Q: The target is a helix-turn-helix transcriptional regulator: MARREIEPKTPLGARIRDVRRHFGDEDREIFASNLNISRAALAYYERGERTPDADVLAAYHARYGININWLITGMGTMFEDTAKASVPATSPSINPSLMRKLGELVDMTFREERGRIRDLDLVVETGNAYNDLRSLVDDLTDTEAIEEALPLVKRRLKKRLADTANNPANRKHSA

The starting binder is an antibody Fv with a heavy and a light chain: VH: EVTLKESGPALVKPTQTLTLTCTFSGFSLTTKFIEVGWIRQPPGKALEWLANIDWKDDKYYNPSLKNRLTISKDTSKNQVVLTMTNMDPVDTATYYCARLTDEAIDVWGQGTMVTVSS VL: DIQMTQSPSSLSASVGDRVTITCLASEDIDGMLAWYQQKPGKAPKLLIYAADKLQSGVPSRFSGSGSGTDYTLTISSLQPEDFATYYCQQKMSSSITFGGGTKVEIK

The predicted pose of the binder on its target:
Amino acid sequence: MARREIEPKTPLGARIRDVRRHFGDEDREIFASNLNISRAALAYYERGERTPDADVLAAYHARYGININWLITGMGTMFEDTAKASVPATSPSINPSLMRKLGELVDMTFREERGRIRDLDLVVETGNAYNDLRSLVDDLTDTEAIEEALPLVKRRLKKRLADTANNPANRKHSA
Amino acid sequence: EVTLKESGPALVKPTQTLTLTCTFSGFSLTTKFIEVGWIRQPPGKALEWLANIDWKDDKYYNPSLKNRLTISKDTSKNQVVLTMTNMDPVDTATYYCARLTDEAIDVWGQGTMVTVSS
Amino acid sequence: DIQMTQSPSSLSASVGDRVTITCLASEDIDGMLAWYQQKPGKAPKLLIYAADKLQSGVPSRFSGSGSGTDYTLTISSLQPEDFATYYCQQKMSSSITFGGGTKVEIK
């Protein structure tokens, strides 16, 4: 039981803690020094009390080999493969143009329903939209099938936003 | 070599806005993990934290006073400014500017007494 | 919001006594606790940070201990210059709180 550690307030904080636990969870001070931050700062990031800046996120990659996309979004795995394995051999490749389209779709849908979405939340919701698209289209090289599915992806996102608007634990966005 | 000095009015009338300036030397507020903040102490009473501003310009406020407080910095002047609205006689206190690290308040100013009275 | 309960509120002790001051947090603060000394008319002075680390220039008769919610400041041999009020303070969250203070009187 982790009763002595305060529960992370954010998914990012939880993954930050998972990284430390993966590397032997014994001394937050030593782990933090390798990231060029204090023990206290690491604890703040793990709890979601503060958000790490780009320098700290880059240090996770540089010092511990952490997949930053996974750290920020939860998509993929904790560690990046070799430079070639940004597209794992057993996984379909990710089309950057498609991810831009999905990001624009998510951003526009949020602006219509809730208002401006924060940058990290936008990345997470773009990943969710990608997973929805994969459930609708068997072949992600088929651009016509993708174009036909995008309206349904948008509709599913709108429904999730309506459902989560009734949840008191719902996260807020600032303008 | 690190110093902080508070300046502002010694007397404020009820409902007025208090503006306090902290002028510091011997460090920069652009240094990572360094913050400057304000703590007050009513006569004969305990310390009460008010607000901090960090190197990223993120601001942290005491929740019980957040609607009355604004903190800002001017890094070119080595200054941090606290504004507290709607002053009341219960706000009479010594106001301290202080430097904070991630772990503690490591340097304190000498404090300035602010009396709120008609 | 993490409440800090400090005890005792005051004490009297003789020069040379071992003095112990206790600070209880309402939540686990993971050793993110500091102790301050304040003499009348003066600003507080940092004694201990990170629960048990002695600030530079502070006499070694001061020590801190504790974990979780329970923390202690110990003065191993009280000196006349240790007459002061002592405060604990947590910085576990972005909302900083202090204990109510302990006034130490030398008799």

Where do they meet?

A: The antibody's CDR loops cover a mostly helical site that includes target Arg28, Arg39, Tyr44, Arg47 and Arg50, along with the acidic Glu29, Asp53 and Asp55. Numbering is sequential along each chain. All structures and outcomes here come from computer models, not measurements.

Q: The first trial combines heavy Lys32→Arg and light Ile29→Val. What happens?

A: Heavy Lys32, in CDR-H1, forms salt bridges with target Asp53 and Asp55, while light Ile29, in CDR-L1, has no lasting contact. The modelled interface improves, and both mutations are kept. Heavy Arg32 retains the Asp53 bridge, light Asp30 now rests against target Arg3, and light Ser94 hydrogen-bonds to target Glu49. The loops may have settled differently, but neither mutation can be credited alone.

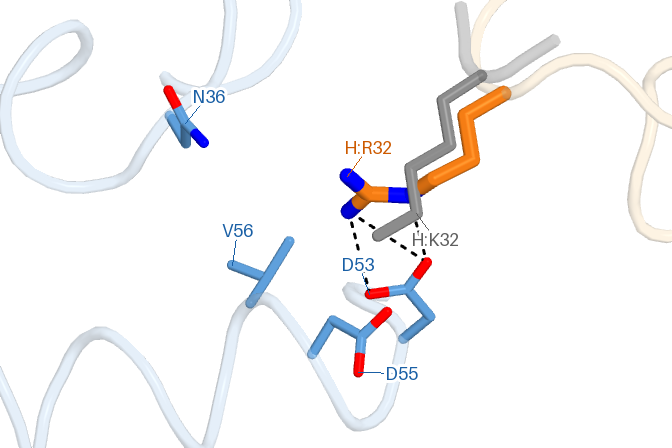
Heavy Lys32→Arg near target Asp53 and Asp55, with the old side chain gray, the new one orange and target residues blue. Throughout, dashed lines are the polar contacts of just the one model drawn; only those that persist from model to model count as bonds in the text.

Q: What about light Gly31→Leu, Met92→Asp and Ser93→Leu?

A: Gly31, in CDR-L1, grazes target Arg39. In CDR-L3, Met92 lies against target Ile6 and Arg47, with a backbone hydrogen bond to the latter, and Ser93 brushes target Tyr44, Arg47 and Glu49. With all three the modelled interface improves, making this the best design so far.

Leu31 packs against Arg39, and Leu93 against Tyr44, Glu49 and Arg50, adding a backbone hydrogen bond to Tyr44. Asp92 makes only faint contact, and heavy Glu35, Lys56 and Tyr60 lose polar links to target Arg50 and Thr51. The leucines' added packing plausibly outweighs those losses.

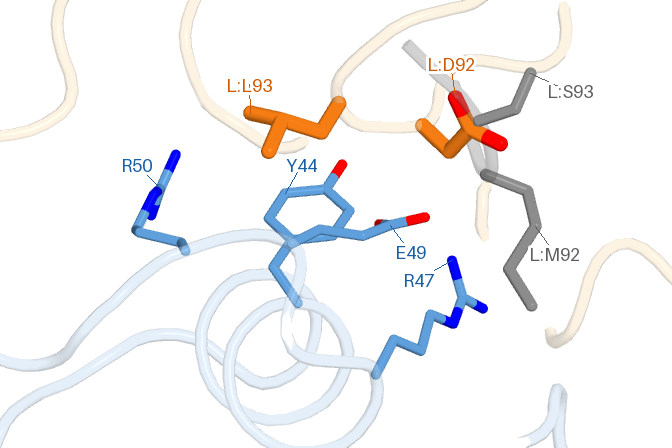
Light Met92→Asp and Ser93→Leu with target Tyr44, Arg47, Glu49 and Arg50.

Q: And light Met32→Asp?

A: This CDR-L1 methionine sits against target Ala40 and Tyr44. The modelled interface improves, and the mutation carries forward. Asp32 forms salt bridges with target Arg3 and Arg39, while light Asp28 and Val29 gain contacts with the target's N-terminus. A carboxylate probably suits the two arginines better than a neutral side chain does.

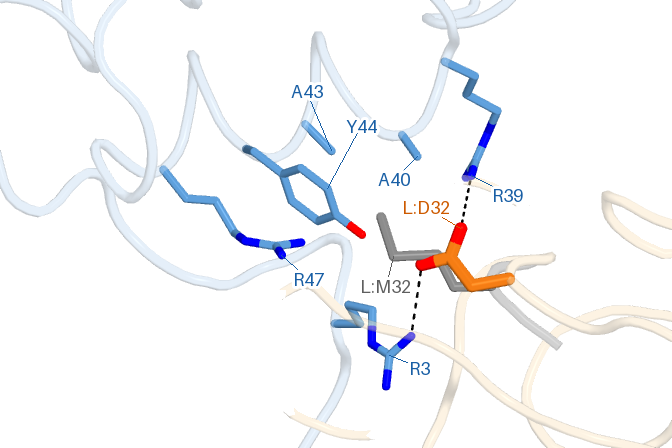
Light Met32→Asp with target Arg3, Arg39, Ala40 and Tyr44.

Q: How do heavy Trp55→Met and light Asp30→Glu fare?

A: Trp55, in CDR-H2, leans on target Arg50. Asp30 touches target Arg3 and Arg4 and forms salt bridges with Arg28 and Arg39. The modelled interface deteriorates sharply, so both are discarded. Met55 finds no stable partner, and Glu30 keeps the Arg28 bridge but loses the one to Arg39. Either the missing aromatic face or the longer acid could be responsible.

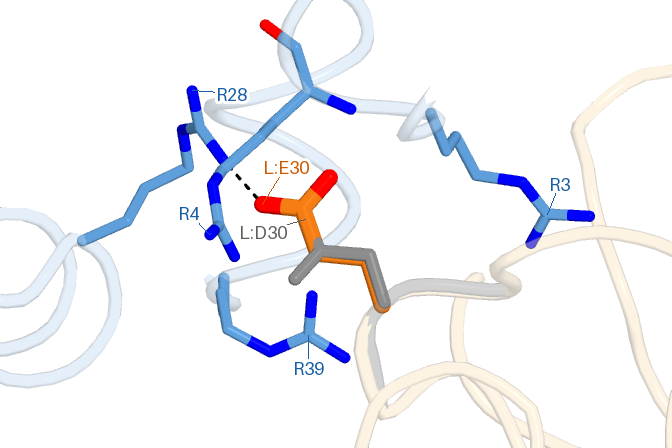
Light Asp30→Glu with target Arg3, Arg4, Arg28 and Arg39.

Q: What does light Asp28→Gly do?

A: Asp28, in CDR-L1, contacts target Ala2 and shares a backbone-to-backbone hydrogen bond with Arg3. The modelled interface deteriorates, so aspartate stays. Glycine only skims Ala2, and the hydrogen bond disappears, perhaps because a more flexible loop holds the N-terminus less well.

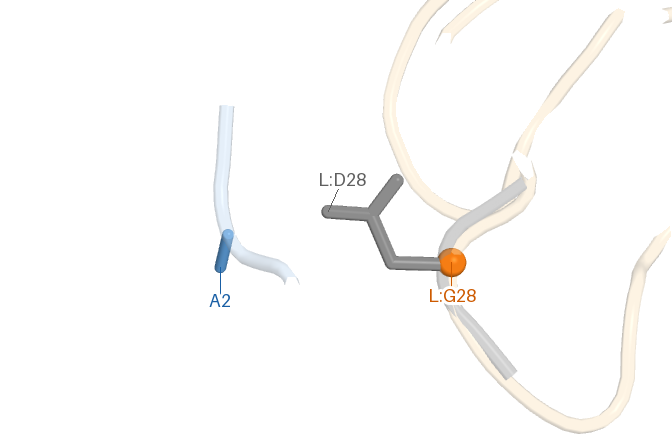
Light Asp28→Gly beside target Ala2.

Q: What about heavy Glu35→Gly with heavy Glu103→Asp?

A: Glu35, in CDR-H1, no longer has a consistent contact, and Glu103, in CDR-H3, rests on target Ser38. The modelled interface is essentially unchanged, and the pair is not adopted. Gly35 has no partner either, and the shorter Asp103 just grazes target Ser38 and Ala40, apparently at little net cost.

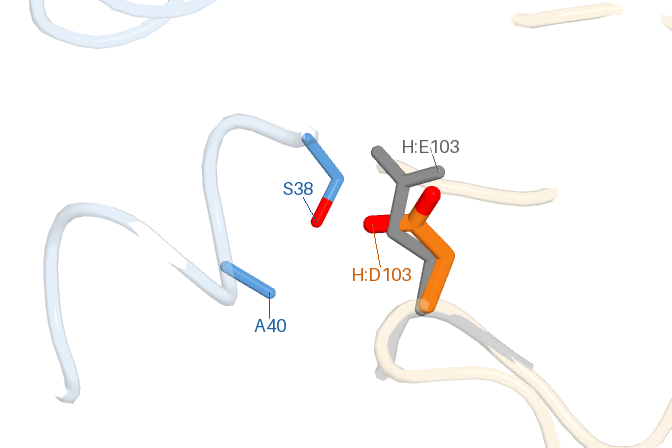
Heavy Glu103→Asp with target Ser38 and Ala40.

Q: And heavy Ile34→Leu with heavy Glu103→Asp?

A: Ile34, in CDR-H1, makes no regular target contact, while Glu103 again starts against target Ser38. Here the modelled interface deteriorates greatly, and neither is kept. The antibody cannot be placed reliably on the target, so there are no contacts to explain why.

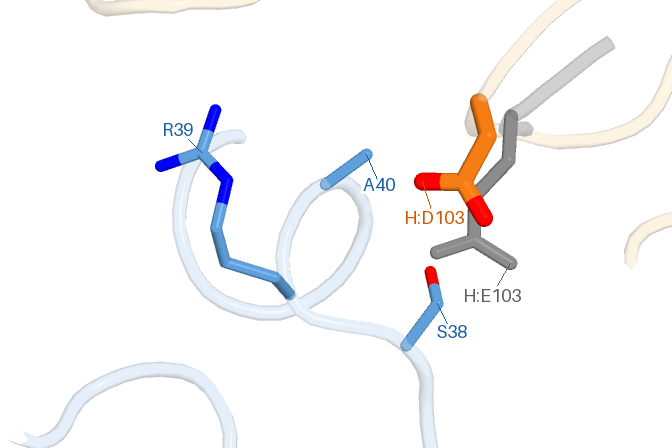
Heavy Glu103→Asp with target Ser38, Arg39 and Ala40.

Q: What does heavy Ile34→Leu do alone?

A: Replacing this noncontacting isoleucine leaves the modelled interface about level, and the best design so far stands. Leu34 does not engage the target either. Since heavy Asp103 is also tolerated in another pairing, the previous result may reflect the combination.

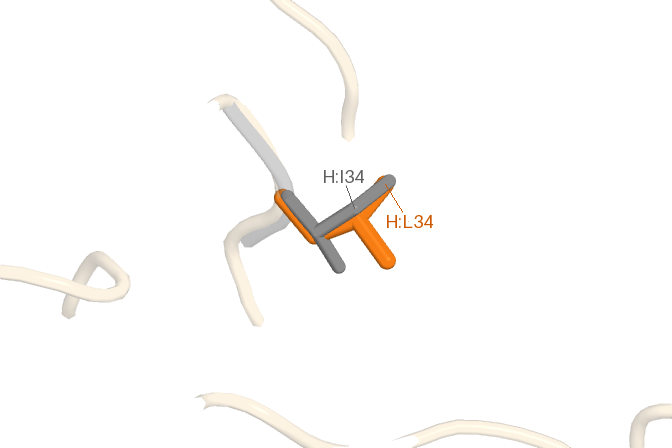
Heavy Ile34→Leu, with no target residue close enough to draw.

Q: How about light Asp92→Asn and Leu93→Phe?

A: In the best design so far, Asp92 forms salt bridges with target Arg3 and Arg47, though it lies near the like-charged Glu49. Leu93 fits against target Tyr44 and Glu49. The modelled interface deteriorates severely, and both are dropped. No dependable binding arrangement emerges. Losing the charge, adding a bulky ring, or both could be the cause.

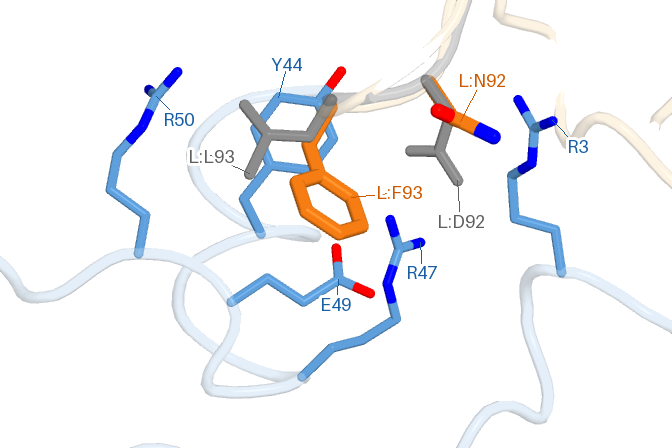
Light Asp92→Asn and Leu93→Phe with target Arg3, Tyr44, Arg47 and Glu49.

Q: What follows from heavy Phe33→Glu and light Val29→Glu?

A: Phe33, in CDR-H1, packs against target Ile37, and Val29 against target Arg3. The modelled interface deteriorates, so neither carries forward. Glu33 hydrogen-bonds to target Ser38 and touches Ala41, but Glu29 hardly reaches Arg3, and neighboring light Asp28 loses its hold on the N-terminus. The new polar contact seems not to repay the lost packing.

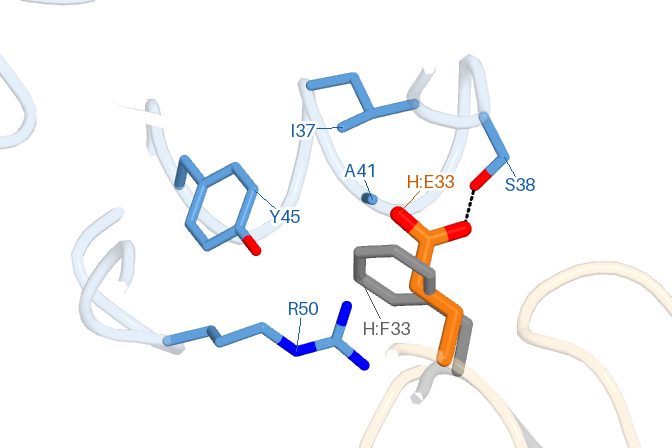
Heavy Phe33→Glu with target Ile37, Ser38 and Ala41.

Q: And light Lys91→Trp?

A: Lys91, in CDR-L3, hydrogen-bonds through its backbone to target Arg3. The modelled interface deteriorates drastically, and lysine remains. The variant has no convincing placement on the target. The large indole may disturb the loop that positions that backbone bond.

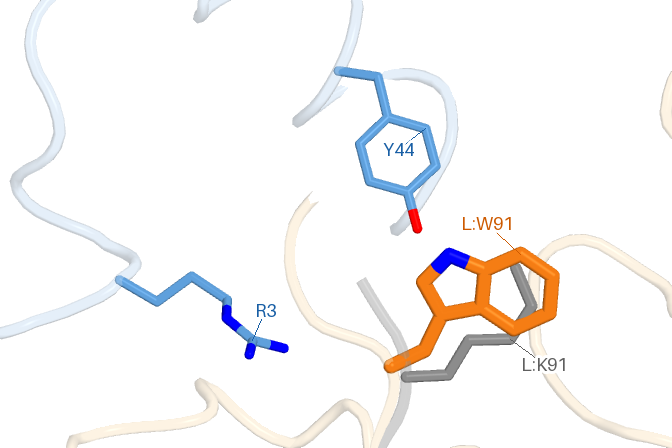
Light Lys91→Trp with target Arg3 and Tyr44.

Q: What about heavy Lys56→Leu, heavy Glu103→Asp and light Asp52→Ser together?

A: Lys56, in CDR-H2, sits near the similarly positive target Arg50, Glu103 touches target Ser38, and Asp52, in CDR-L2, has no persistent contact. The modelled interface stays much the same, and none is retained. Leu56 and Ser52 lack steady partners, and Asp103 brushes target Ser38 and Ala40. Any relief from charge repulsion may be small or offset.

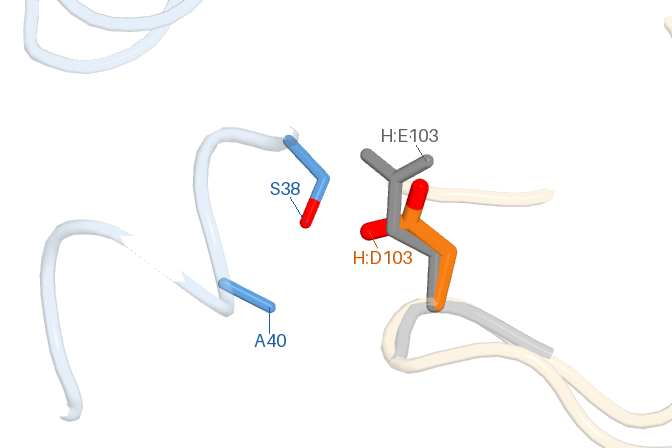
Heavy Glu103→Asp beside target Ser38 and Ala40.

Q: How does light Gln90→Glu fare?

A: Gln90, in CDR-L3, hydrogen-bonds to target Arg3. The modelled interface holds steady, so glutamine stays. Glu90 makes a salt bridge to Arg3, while heavy Arg32 loses an apparently intermittent bridge to target Asp55. Arg3 already pairs with light Asp32 and Asp92, so another acid may add little.

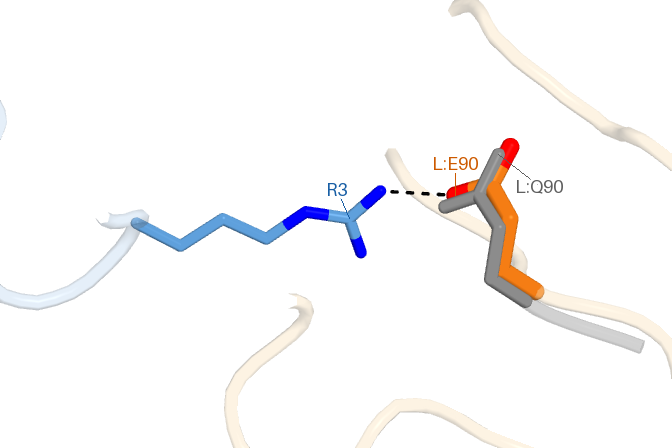
Light Gln90→Glu beside target Arg3.

Q: And heavy Glu35→Gly with light Asp52→Ser?

A: Neither acid has a stable target contact. The modelled interface improves, and both mutations are kept. The new residues also lack partners, but heavy Lys56 trades its proximity to target Arg50 for a hydrogen bond to the Thr51 backbone. Heavy Asp102 gains a backbone hydrogen bond to target Tyr44, although heavy Glu103 nears the like-charged target Glu29. The benefit is probably indirect, through loop adjustment, and cannot be assigned to either mutation.

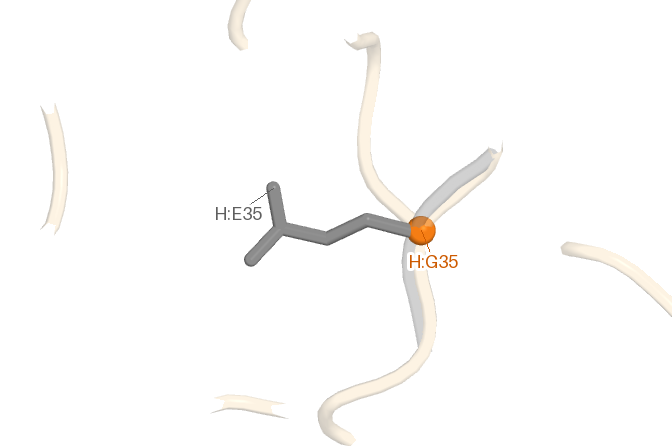
Heavy Glu35→Gly, with no target residue close enough to draw.

Q: Which design is best overall?

A: The one from that last trial: VH: EVTLKESGPALVKPTQTLTLTCTFSGFSLTTRFIGVGWIRQPPGKALEWLANIDWKDDKYYNPSLKNRLTISKDTSKNQVVLTMTNMDPVDTATYYCARLTDEAIDVWGQGTMVTVSS VL: DIQMTQSPSSLSASVGDRVTITCLASEDVDLDLAWYQQKPGKAPKLLIYAASKLQSGVPSRFSGSGSGTDYTLTISSLQPEDFATYYCQQKDLSSITFGGGTKVEIK

It carries heavy Lys32→Arg and Glu35→Gly, plus light Ile29→Val, Gly31→Leu, Met32→Asp, Asp52→Ser, Met92→Asp and Ser93→Leu. Its modelled interface improves greatly on the starting one, though the prediction is only moderately confident.

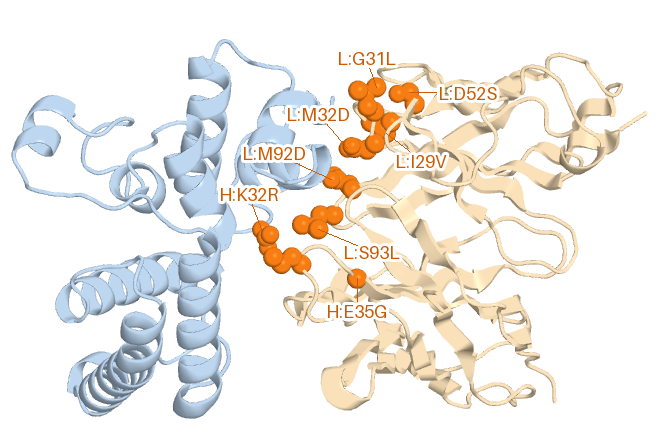
The final complex, with the target pale blue, the binder pale orange and side chains that differ from the start as orange spheres.

Q: What does this target want from a binder?

A: The predictions favor short acids facing its arginines: light Asp30 for target Arg4, Arg28 and Arg39, light Asp32 for Arg3 and Arg39, and light Asp92 for Arg3 and Arg47. Of these, only Asp32 shows its benefit in isolation. They also favor backbone hydrogen bonds from light Asp28 and Lys91 to target Arg3, and the best design pairs heavy Arg32, heavy Asp102 and light Lys53 with target Asp53, Arg50 and Glu29, respectively.

Around those charges, they favor nonpolar packing: light Val29 on target Arg3, light Leu31 on Arg39, light Leu93 on Tyr44, heavy Phe33 on Ile37 and heavy Trp55 on Arg50.

They disfavor glycine at light 28 and tryptophan at light 91. Paired mutations also suggest avoiding a longer acid at light 30, a neutral residue at light 92, an aromatic ring at light 93, the loss of heavy Trp55, and acids in place of heavy Phe33 or light Val29.